A histidine on a short strand, with a phenylalanine, a leucine and a proline nearby, marks this site on a protease from Shewanella colwelliana. The sequence shown may be a single domain of the enzyme, and the binder is a nanobody (VHH).

Target sequence: MQRPTCQLAANSLGHLTFTLDNQTEQIWSLLTWQTPFDAWFSEFITIRHQQTNQKITYQGALAKRAAINADDYLTLPAHSRHVIQLDLSQVYNLSEGHYDVSLISLRLLPHNADLSQPSQEDNFIFVDCPSTQMNIVK

Starting nanobody: QVQLQESGGGLVQAGGSLRLSCAASGTTRSIKILGWYRQAPGKERELVAGISNIGIEVYADSVKSRFTISRDNAKNTVYLQMNSLKPEDTAVYYCAAFKSLTFEVDYWGQGTQVTVSS

Predicted starting complex, target first:
Amino acid sequence: MQRPTCQLAANSLGHLTFTLDNQTEQIWSLLTWQTPFDAWFSEFITIRHQQTNQKITYQGALAKRAAINADDYLTLPAHSRHVIQLDLSQVYNLSEGHYDVSLISLRLLPHNADLSQPSQEDNFIFVDCPSTQMNIVK
Amino acid sequence: QVQLQESGGGLVQAGGSLRLSCAASGTTRSIKILGWYRQAPGKERELVAGISNIGIEVYADSVKSRFTISRDNAKNTVYLQMNSLKPEDTAVYYCAAFKSLTFEVDYWGQGTQVTVSS
């Protein structure tokens, strides 16, 4: 099954661009929790200093969430691109340096899923974004 | 209730640009996405672009890189900047408002004609 793909890019000011491409003929649904589309209510990114391998501490909110419901999904129409840009410096203290940035897996459902059903969590299709490098310049 | 008013349509030569505006009024707090659909004669309405209240931008593949959506939160207005226009962009453009992220349109504007001549 062809599935959506994603990309990460980061600039020297700590702006992260997340792109989710649905190049398929099908509608997909993305659970927005713990993705860039629901920032900053969770830690969904790992930032590591390349030379020391130190993880940079997340300083944002950590929302508690009950059960997933239909309103927590974003529809991805066929042949569409969704984009968001985030400022990582809002929730990370980033000194000048070279970093690896990685994202946790995205959780998707195909178009025939009944989003009102709680058993949908067992039906997630996971999509990983390639990690990216971020070179902070002050 | 939400009212949507489009402006900025018209006639333009291929390769040209237009900027559409859509002003939302009424009970707009429930709106999560404002965007644009278009309908060419004999075709179904199709998504063009949308922007969420938190800055998610969505584009149909047919218009990516040529069209840019933006919003002015102070005016409850969304703009569609259309560059490098082609004759196949000719359509009635409708502003659309969504109360959810499921892309089921809750409110439609009246539409504005865009005609691109070769």

All structures and outcomes here are computed, and none has been measured. Residues are numbered sequentially along each chain, not by an antibody scheme.

At the start, nanobody Glu57, Tyr59 and Asp61 form backbone-to-backbone hydrogen bonds with target Val83, Arg81 and His79, along the strand carrying that histidine, His82. The nanobody's CDR3 loop covers target Tyr73, Leu74, Thr75 and Pro77. Every swap is made in the nanobody, on the best design so far, called the template.

## Design 1

In CDR2, Gly55 grazes target Val83 and Ile84, while Glu57 and Tyr59 pair with the target strand. What does G55W/E57Q/Y59K do?

Prediction: The design ranks far lower, and no reliable complex emerges. Bulk at position 55 or a lysine near target Arg81 could disturb the pairing, but the swaps cannot be judged separately.

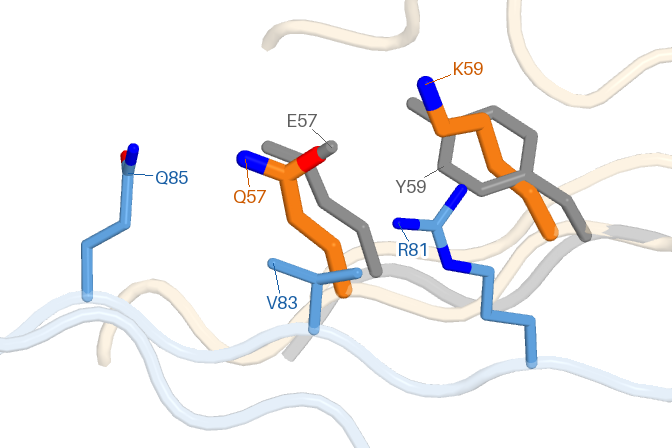
E57Q/Y59K beside target Arg81, Val83 and Gln85, with old side chains gray, new ones orange and target residues blue. Only one of the repeated predictions is pictured each time, with dashes for its possible hydrogen bonds; the description keeps to bonds found in a majority of the models.

## Design 2

Lys32 in CDR1 brushes target Asp71, Ile54 in CDR2 lightly touches target Phe37 and Ile84, and Phe98 in CDR3 makes no lasting contact. How does K32R/I54V/F98M fare?

Prediction: The predicted effect is positive, and this becomes the template. Val54 keeps the same light contacts, Arg32 and Met98 have no steady partner, and nanobody Thr102 loses its backbone hydrogen bond to target Thr75. These contacts do not explain the gain.

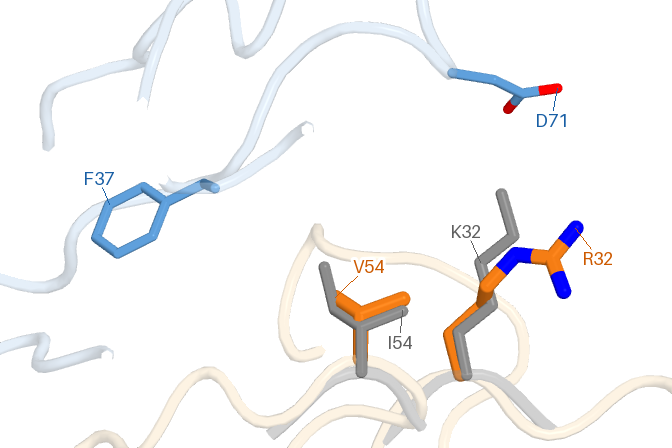
K32R/I54V with target Phe37 and Asp71.

## Design 3

Nanobody Gly55 skims target Val83 and Ile84, and the backbone of nanobody Tyr59 bonds to target Arg81. Does G55Y/Y59I help or hurt?

Prediction: It is expected to hurt badly, leaving the nanobody's placement uncertain. Glycine may permit a loop shape that tyrosine resists, or the ring at position 59 may support the paired strand.

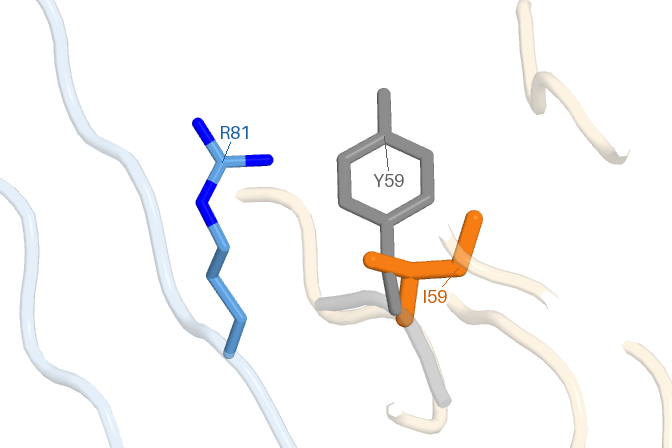
Y59I next to target Arg81.

## Design 4

Nanobody Glu57 meets target Val83 through a backbone hydrogen bond. What happens with E57Y alone?

Prediction: This is expected to be a much weaker binder, with no dependable docking. Tyrosine offers the same backbone groups, so that bond alone cannot explain the loss. Glutamate's charge or slimmer shape probably matters too.

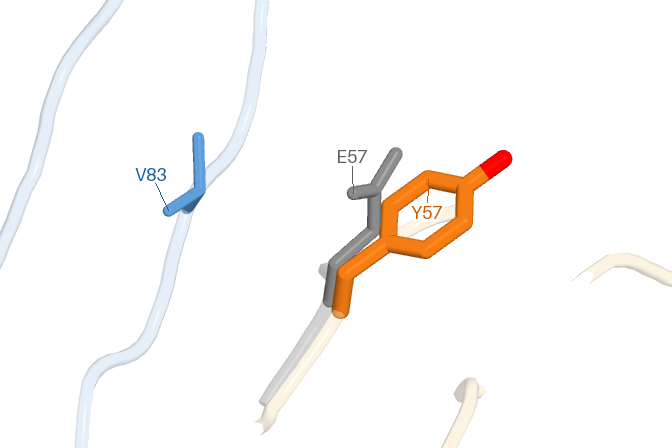
E57Y next to target Val83.

## Design 5

Arg29 in CDR1 has no regular contact with the protease, whereas Ile56 in CDR2 rests against target Phe37, Leu74 and His82. Where does R29F/I56A rank?

Prediction: It ranks far lower. Phe29 finds no partner, and Ala56 touches target Phe37 and Ile84 but loses Leu74 and His82. Alanine seems too short to span this largely hydrophobic patch, although R29F may also contribute.

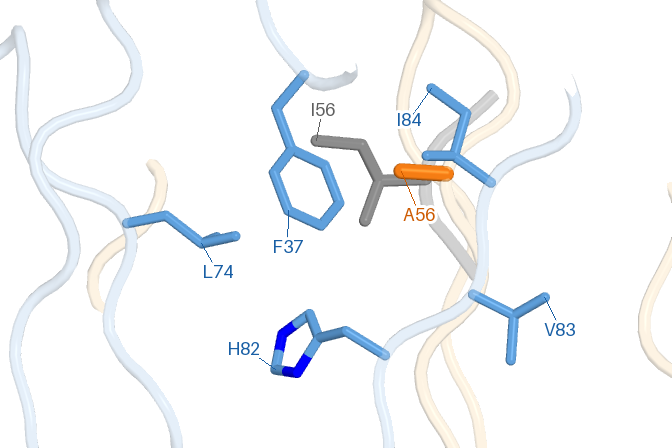
I56A among target Phe37, Leu74, His82, Val83 and Ile84.

## Design 6

Leu101 in CDR3 lies against target Leu74 and shares a backbone hydrogen bond with target Thr75. What is the effect of L101F?

Prediction: The swap is predicted to destabilize the complex severely, and no trustworthy arrangement remains. Both side chains are hydrophobic, so shape is the likely problem: a broad, rigid ring may keep the backbones from meeting.

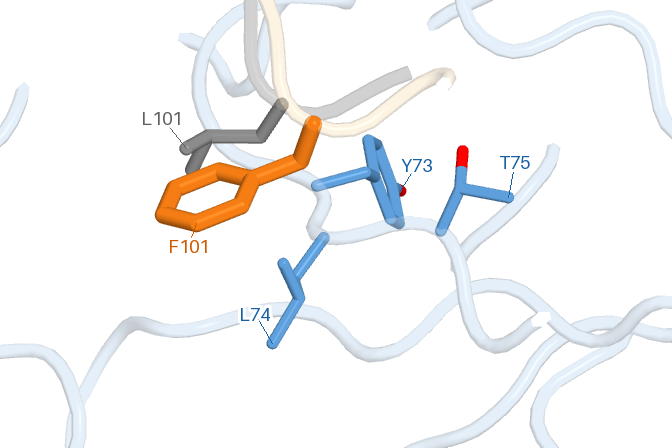
L101F laid onto the template's pose, with target Tyr73, Leu74 and Thr75.

## Design 7

Within CDR2, Gly55 grazes target Val83 and Ile84, Val58 leans on target His82, and Tyr59 pairs with target Arg81. What follows from G55Y/V58D/Y59F?

Prediction: The predicted effect is strongly negative, and the binding mode is unresolved. Burying aspartate's charge where valine sat could be costly, but so could replacing the glycine or removing the tyrosine hydroxyl.

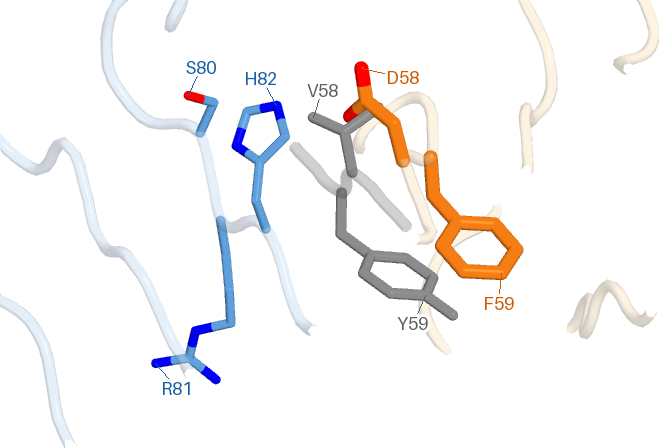
V58D/Y59F along target Ser80, Arg81 and His82.

## Design 8

Nanobody Glu57 and Tyr59 bond to the target strand, while Phe103 in CDR3 covers target Thr75 and Pro77. How does E57A/Y59R/F103Y compare with the template?

Prediction: It is expected to be a far weaker binder and cannot be placed with confidence. Removing a negative charge and adding a positive one near target Arg81 may upset the pairing. The effect of F103Y cannot be read from this combination.

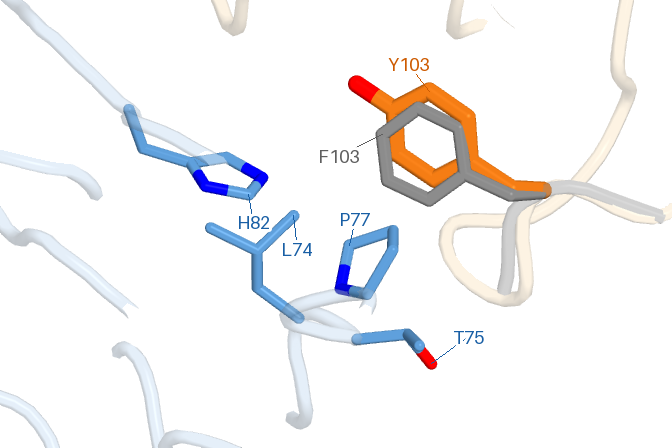
F103Y laid onto the template's pose, with target Leu74, Thr75, Pro77 and His82.

## Design 9

Nanobody Ile56 contacts target Phe37, Leu74 and His82, Glu57 bonds to target Val83, and Leu101 meets target Leu74 and Thr75. What does I56V/E57G/L101M do?

Prediction: Together the swaps are expected to hurt greatly, and no clear interface survives. Valine shortens the reach, glycine may loosen the strand and methionine reshapes a CDR3 contact. Any of these could be responsible.

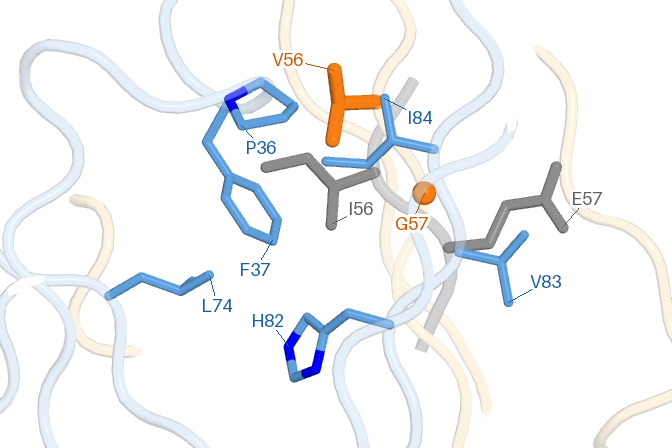
I56V/E57G with target Pro36, Phe37, Leu74, His82, Val83 and Ile84.

## Design 10

Nanobody Ile56 sits on the patch formed by target Phe37, Leu74 and His82. How does I56M fare by itself?

Prediction: The swap is predicted to stabilize the complex and joins the template. Met56 keeps the same partners, and its longer, unbranched chain may settle among them more easily. Elsewhere, nanobody Arg32 gains a hydrogen bond to the backbone of target Asp71, and framework Lys64 now lies against target Arg81.

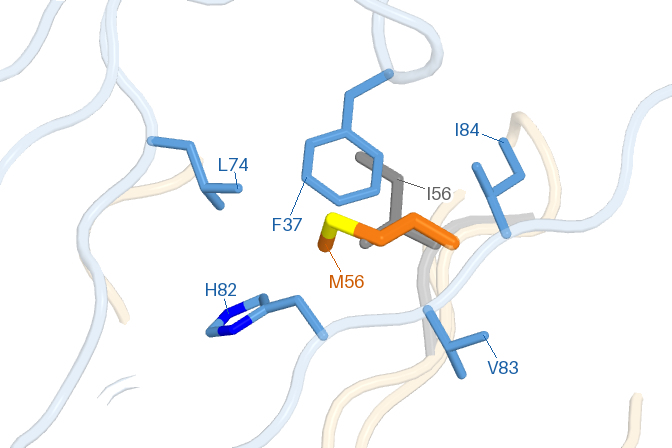
I56M among target Phe37, Leu74, His82, Val83 and Ile84.

## Design 11

Nanobody Arg32 bonds to the backbone of target Asp71, Leu101 meets target Leu74 and Thr75, and Thr102 only brushes that threonine. Where does R32H/L101M/T102F rank?

Prediction: The design ranks much lower, without a credible bound structure. Histidine may fall short of arginine's hydrogen bond, and the CDR3 swaps may disturb the backbone pairing at target Thr75.

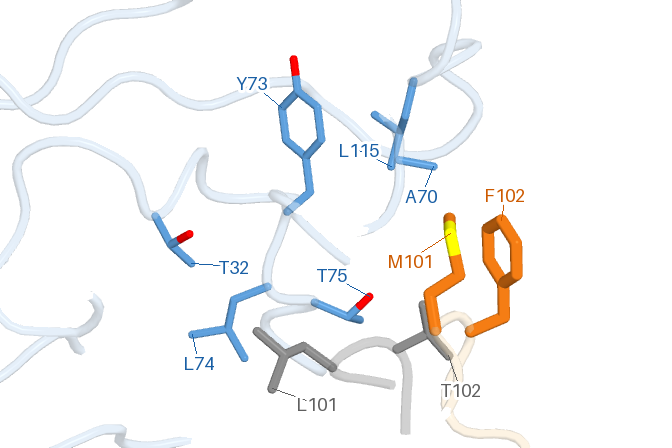
L101M/T102F laid onto the template's pose, with target Thr32, Ala70, Tyr73, Leu74, Thr75 and Leu115.

## Design 12

Thr28 in CDR1 makes no persistent contact with the protease. What is the effect of T28I?

Prediction: The ranking is about the same, and the template keeps threonine. Ile28 also lacks a steady partner, so its added hydrophobic surface presumably goes unused.

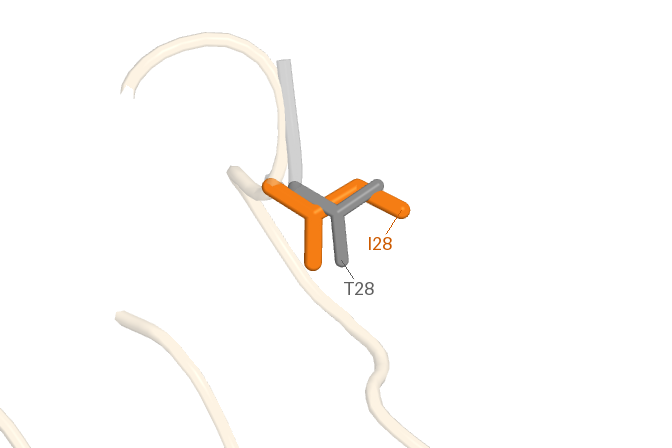
T28I, with no target residue close enough to draw.

## Design 13

Nanobody Gly55 skims target Val83 and Ile84, Val58 contacts target His82, and Tyr59 pairs with target Arg81. Does G55F/V58N/Y59Q help or hurt?

Prediction: It is expected to hurt substantially, and the docking becomes unreliable. Polar amides may replace valine and tyrosine poorly along the strand, while phenylalanine may strain the loop at the glycine position.

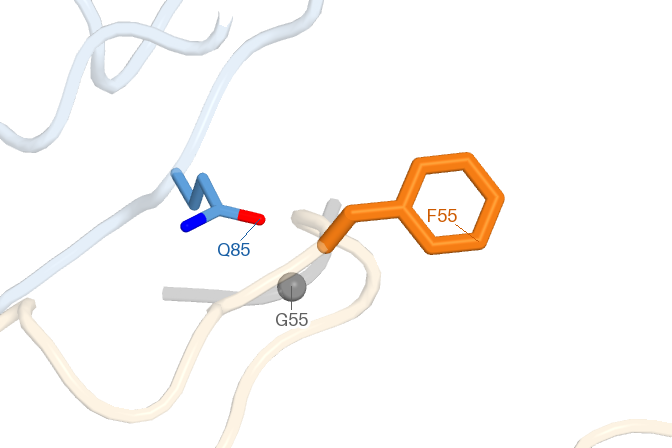
G55F laid onto the template's pose, near target Gln85.

## Design 14

Asn53 in CDR2 has no stable target contact, and Phe103 in CDR3 rests on target Thr75 and Pro77. What comes of N53R/F103Y?

Prediction: This is expected to be a stronger binder and becomes the template. Tyr103 keeps the old contacts, adds target Leu74 and His82, and hydrogen-bonds to that histidine. Arg53 finds no steady partner, so tyrosine's hydroxyl is a plausible source of the gain, though neither swap is tested alone.

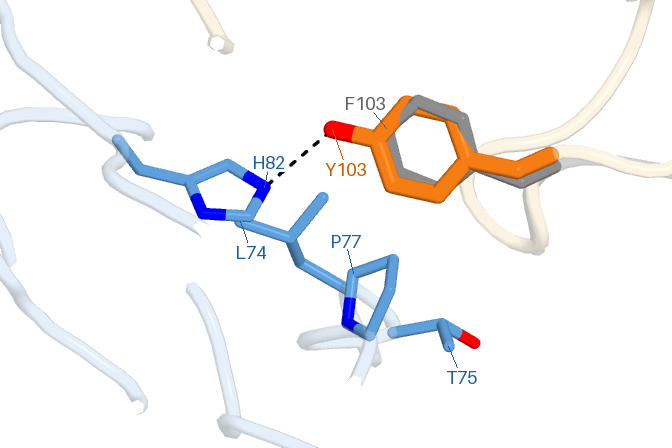
F103Y with target Leu74, Thr75, Pro77 and His82.

## Design 15

Nanobody Leu101 lies against target Tyr73 and Leu74 and bonds to Thr75, while nanobody Tyr103 spans target Leu74, Thr75, Pro77 and His82. How does L101N/Y103T fare?

Prediction: The pair is predicted to destabilize the complex sharply, leaving no well-defined fit. Small polar side chains probably give up much of CDR3's hydrophobic packing, and threonine is unlikely to reach target His82.

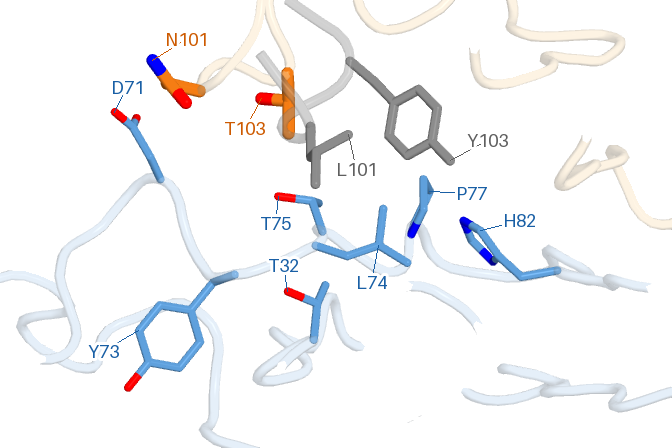
L101N/Y103T laid onto the template's pose, with target Thr32, Asp71, Tyr73, Leu74, Thr75, Pro77 and His82.

## Design 16

Thr102 in CDR3 makes only glancing contact with target Thr75. What does T102K change?

Prediction: The predicted effect is roughly neutral, and the swap is not kept. Lys102 hydrogen-bonds to the backbones of target Ala70 and Tyr73, but nanobody Leu101 loses its packing against that tyrosine. The gain and loss may cancel.

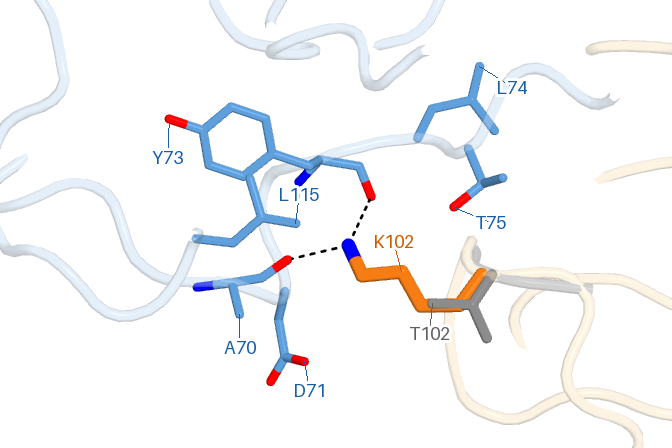
T102K with target Ala70, Asp71, Tyr73, Leu74, Thr75 and Leu115.

## Design 17

Nanobody Arg32 bonds to target Asp71, Gly55 grazes target Val83 and Ile84, and Tyr103 covers target Leu74, Thr75, Pro77 and His82. What is the effect of R32G/G55R/Y103S?

Prediction: The predicted effect is heavily negative, and the chains have no convincing arrangement. Glycine cannot supply arginine's side-chain bond, serine lacks tyrosine's ring and reach, and Arg55 may distort CDR2. Their separate costs are unknown.

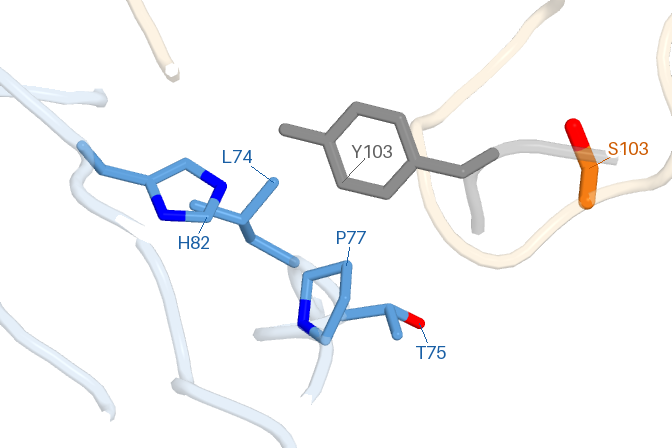
Y103S laid onto the template's pose, with target Leu74, Thr75, Pro77 and His82.

## What the predictions favor

The best overall is Design 14, which carries K32R/N53R/I54V/I56M/F98M/F103Y. It ranks far higher than the starting nanobody, and its interface is predicted with confidence.

Final nanobody: QVQLQESGGGLVQAGGSLRLSCAASGTTRSIRILGWYRQAPGKERELVAGISRVGMEVYADSVKSRFTISRDNAKNTVYLQMNSLKPEDTAVYYCAAMKSLTYEVDYWGQGTQVTVSS

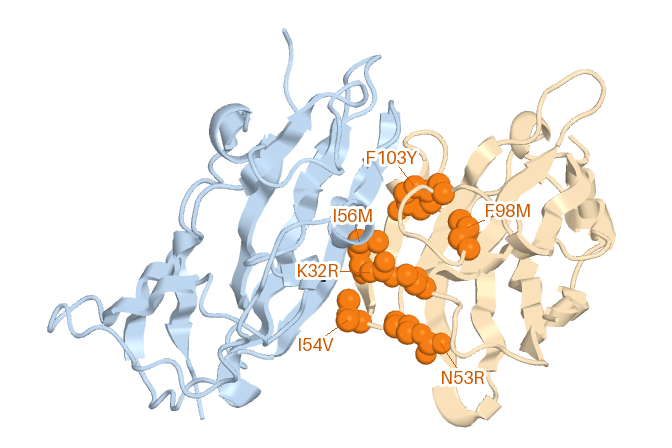
The whole final complex, with the target pale blue, the nanobody pale orange and side chains that differ from the start as orange spheres.

The predictions favor a binder that pairs backbones with this protease in two places: nanobody Glu57, Tyr59 and Asp61 along target Val83, Arg81 and His79, and nanobody Leu101 at target Thr75. Side chains still matter there, since E57Y and L101F each rank far lower alone. Glutamate at 57 and leucine at 101 are the supported choices.

Around target His82, the favored nanobody residues are a flexible hydrophobic methionine at 56, which also reaches target Phe37 and Leu74, a compact valine at 58, and a tyrosine at 103 that both packs and hydrogen-bonds. Only the methionine's benefit is isolated. At the margins, nanobody Arg32 bonds to the backbone of target Asp71, and Val54 rests on target Ala39.

The predictions disfavor designs that enlarge nanobody Gly55, replace Tyr59, shorten position 56, make position 58 polar or put a small residue at 103, although all of that evidence comes from combined swaps. Extra hydrophobicity away from the target, or new hydrogen bonds that come with lost packing, bring no expected gain here.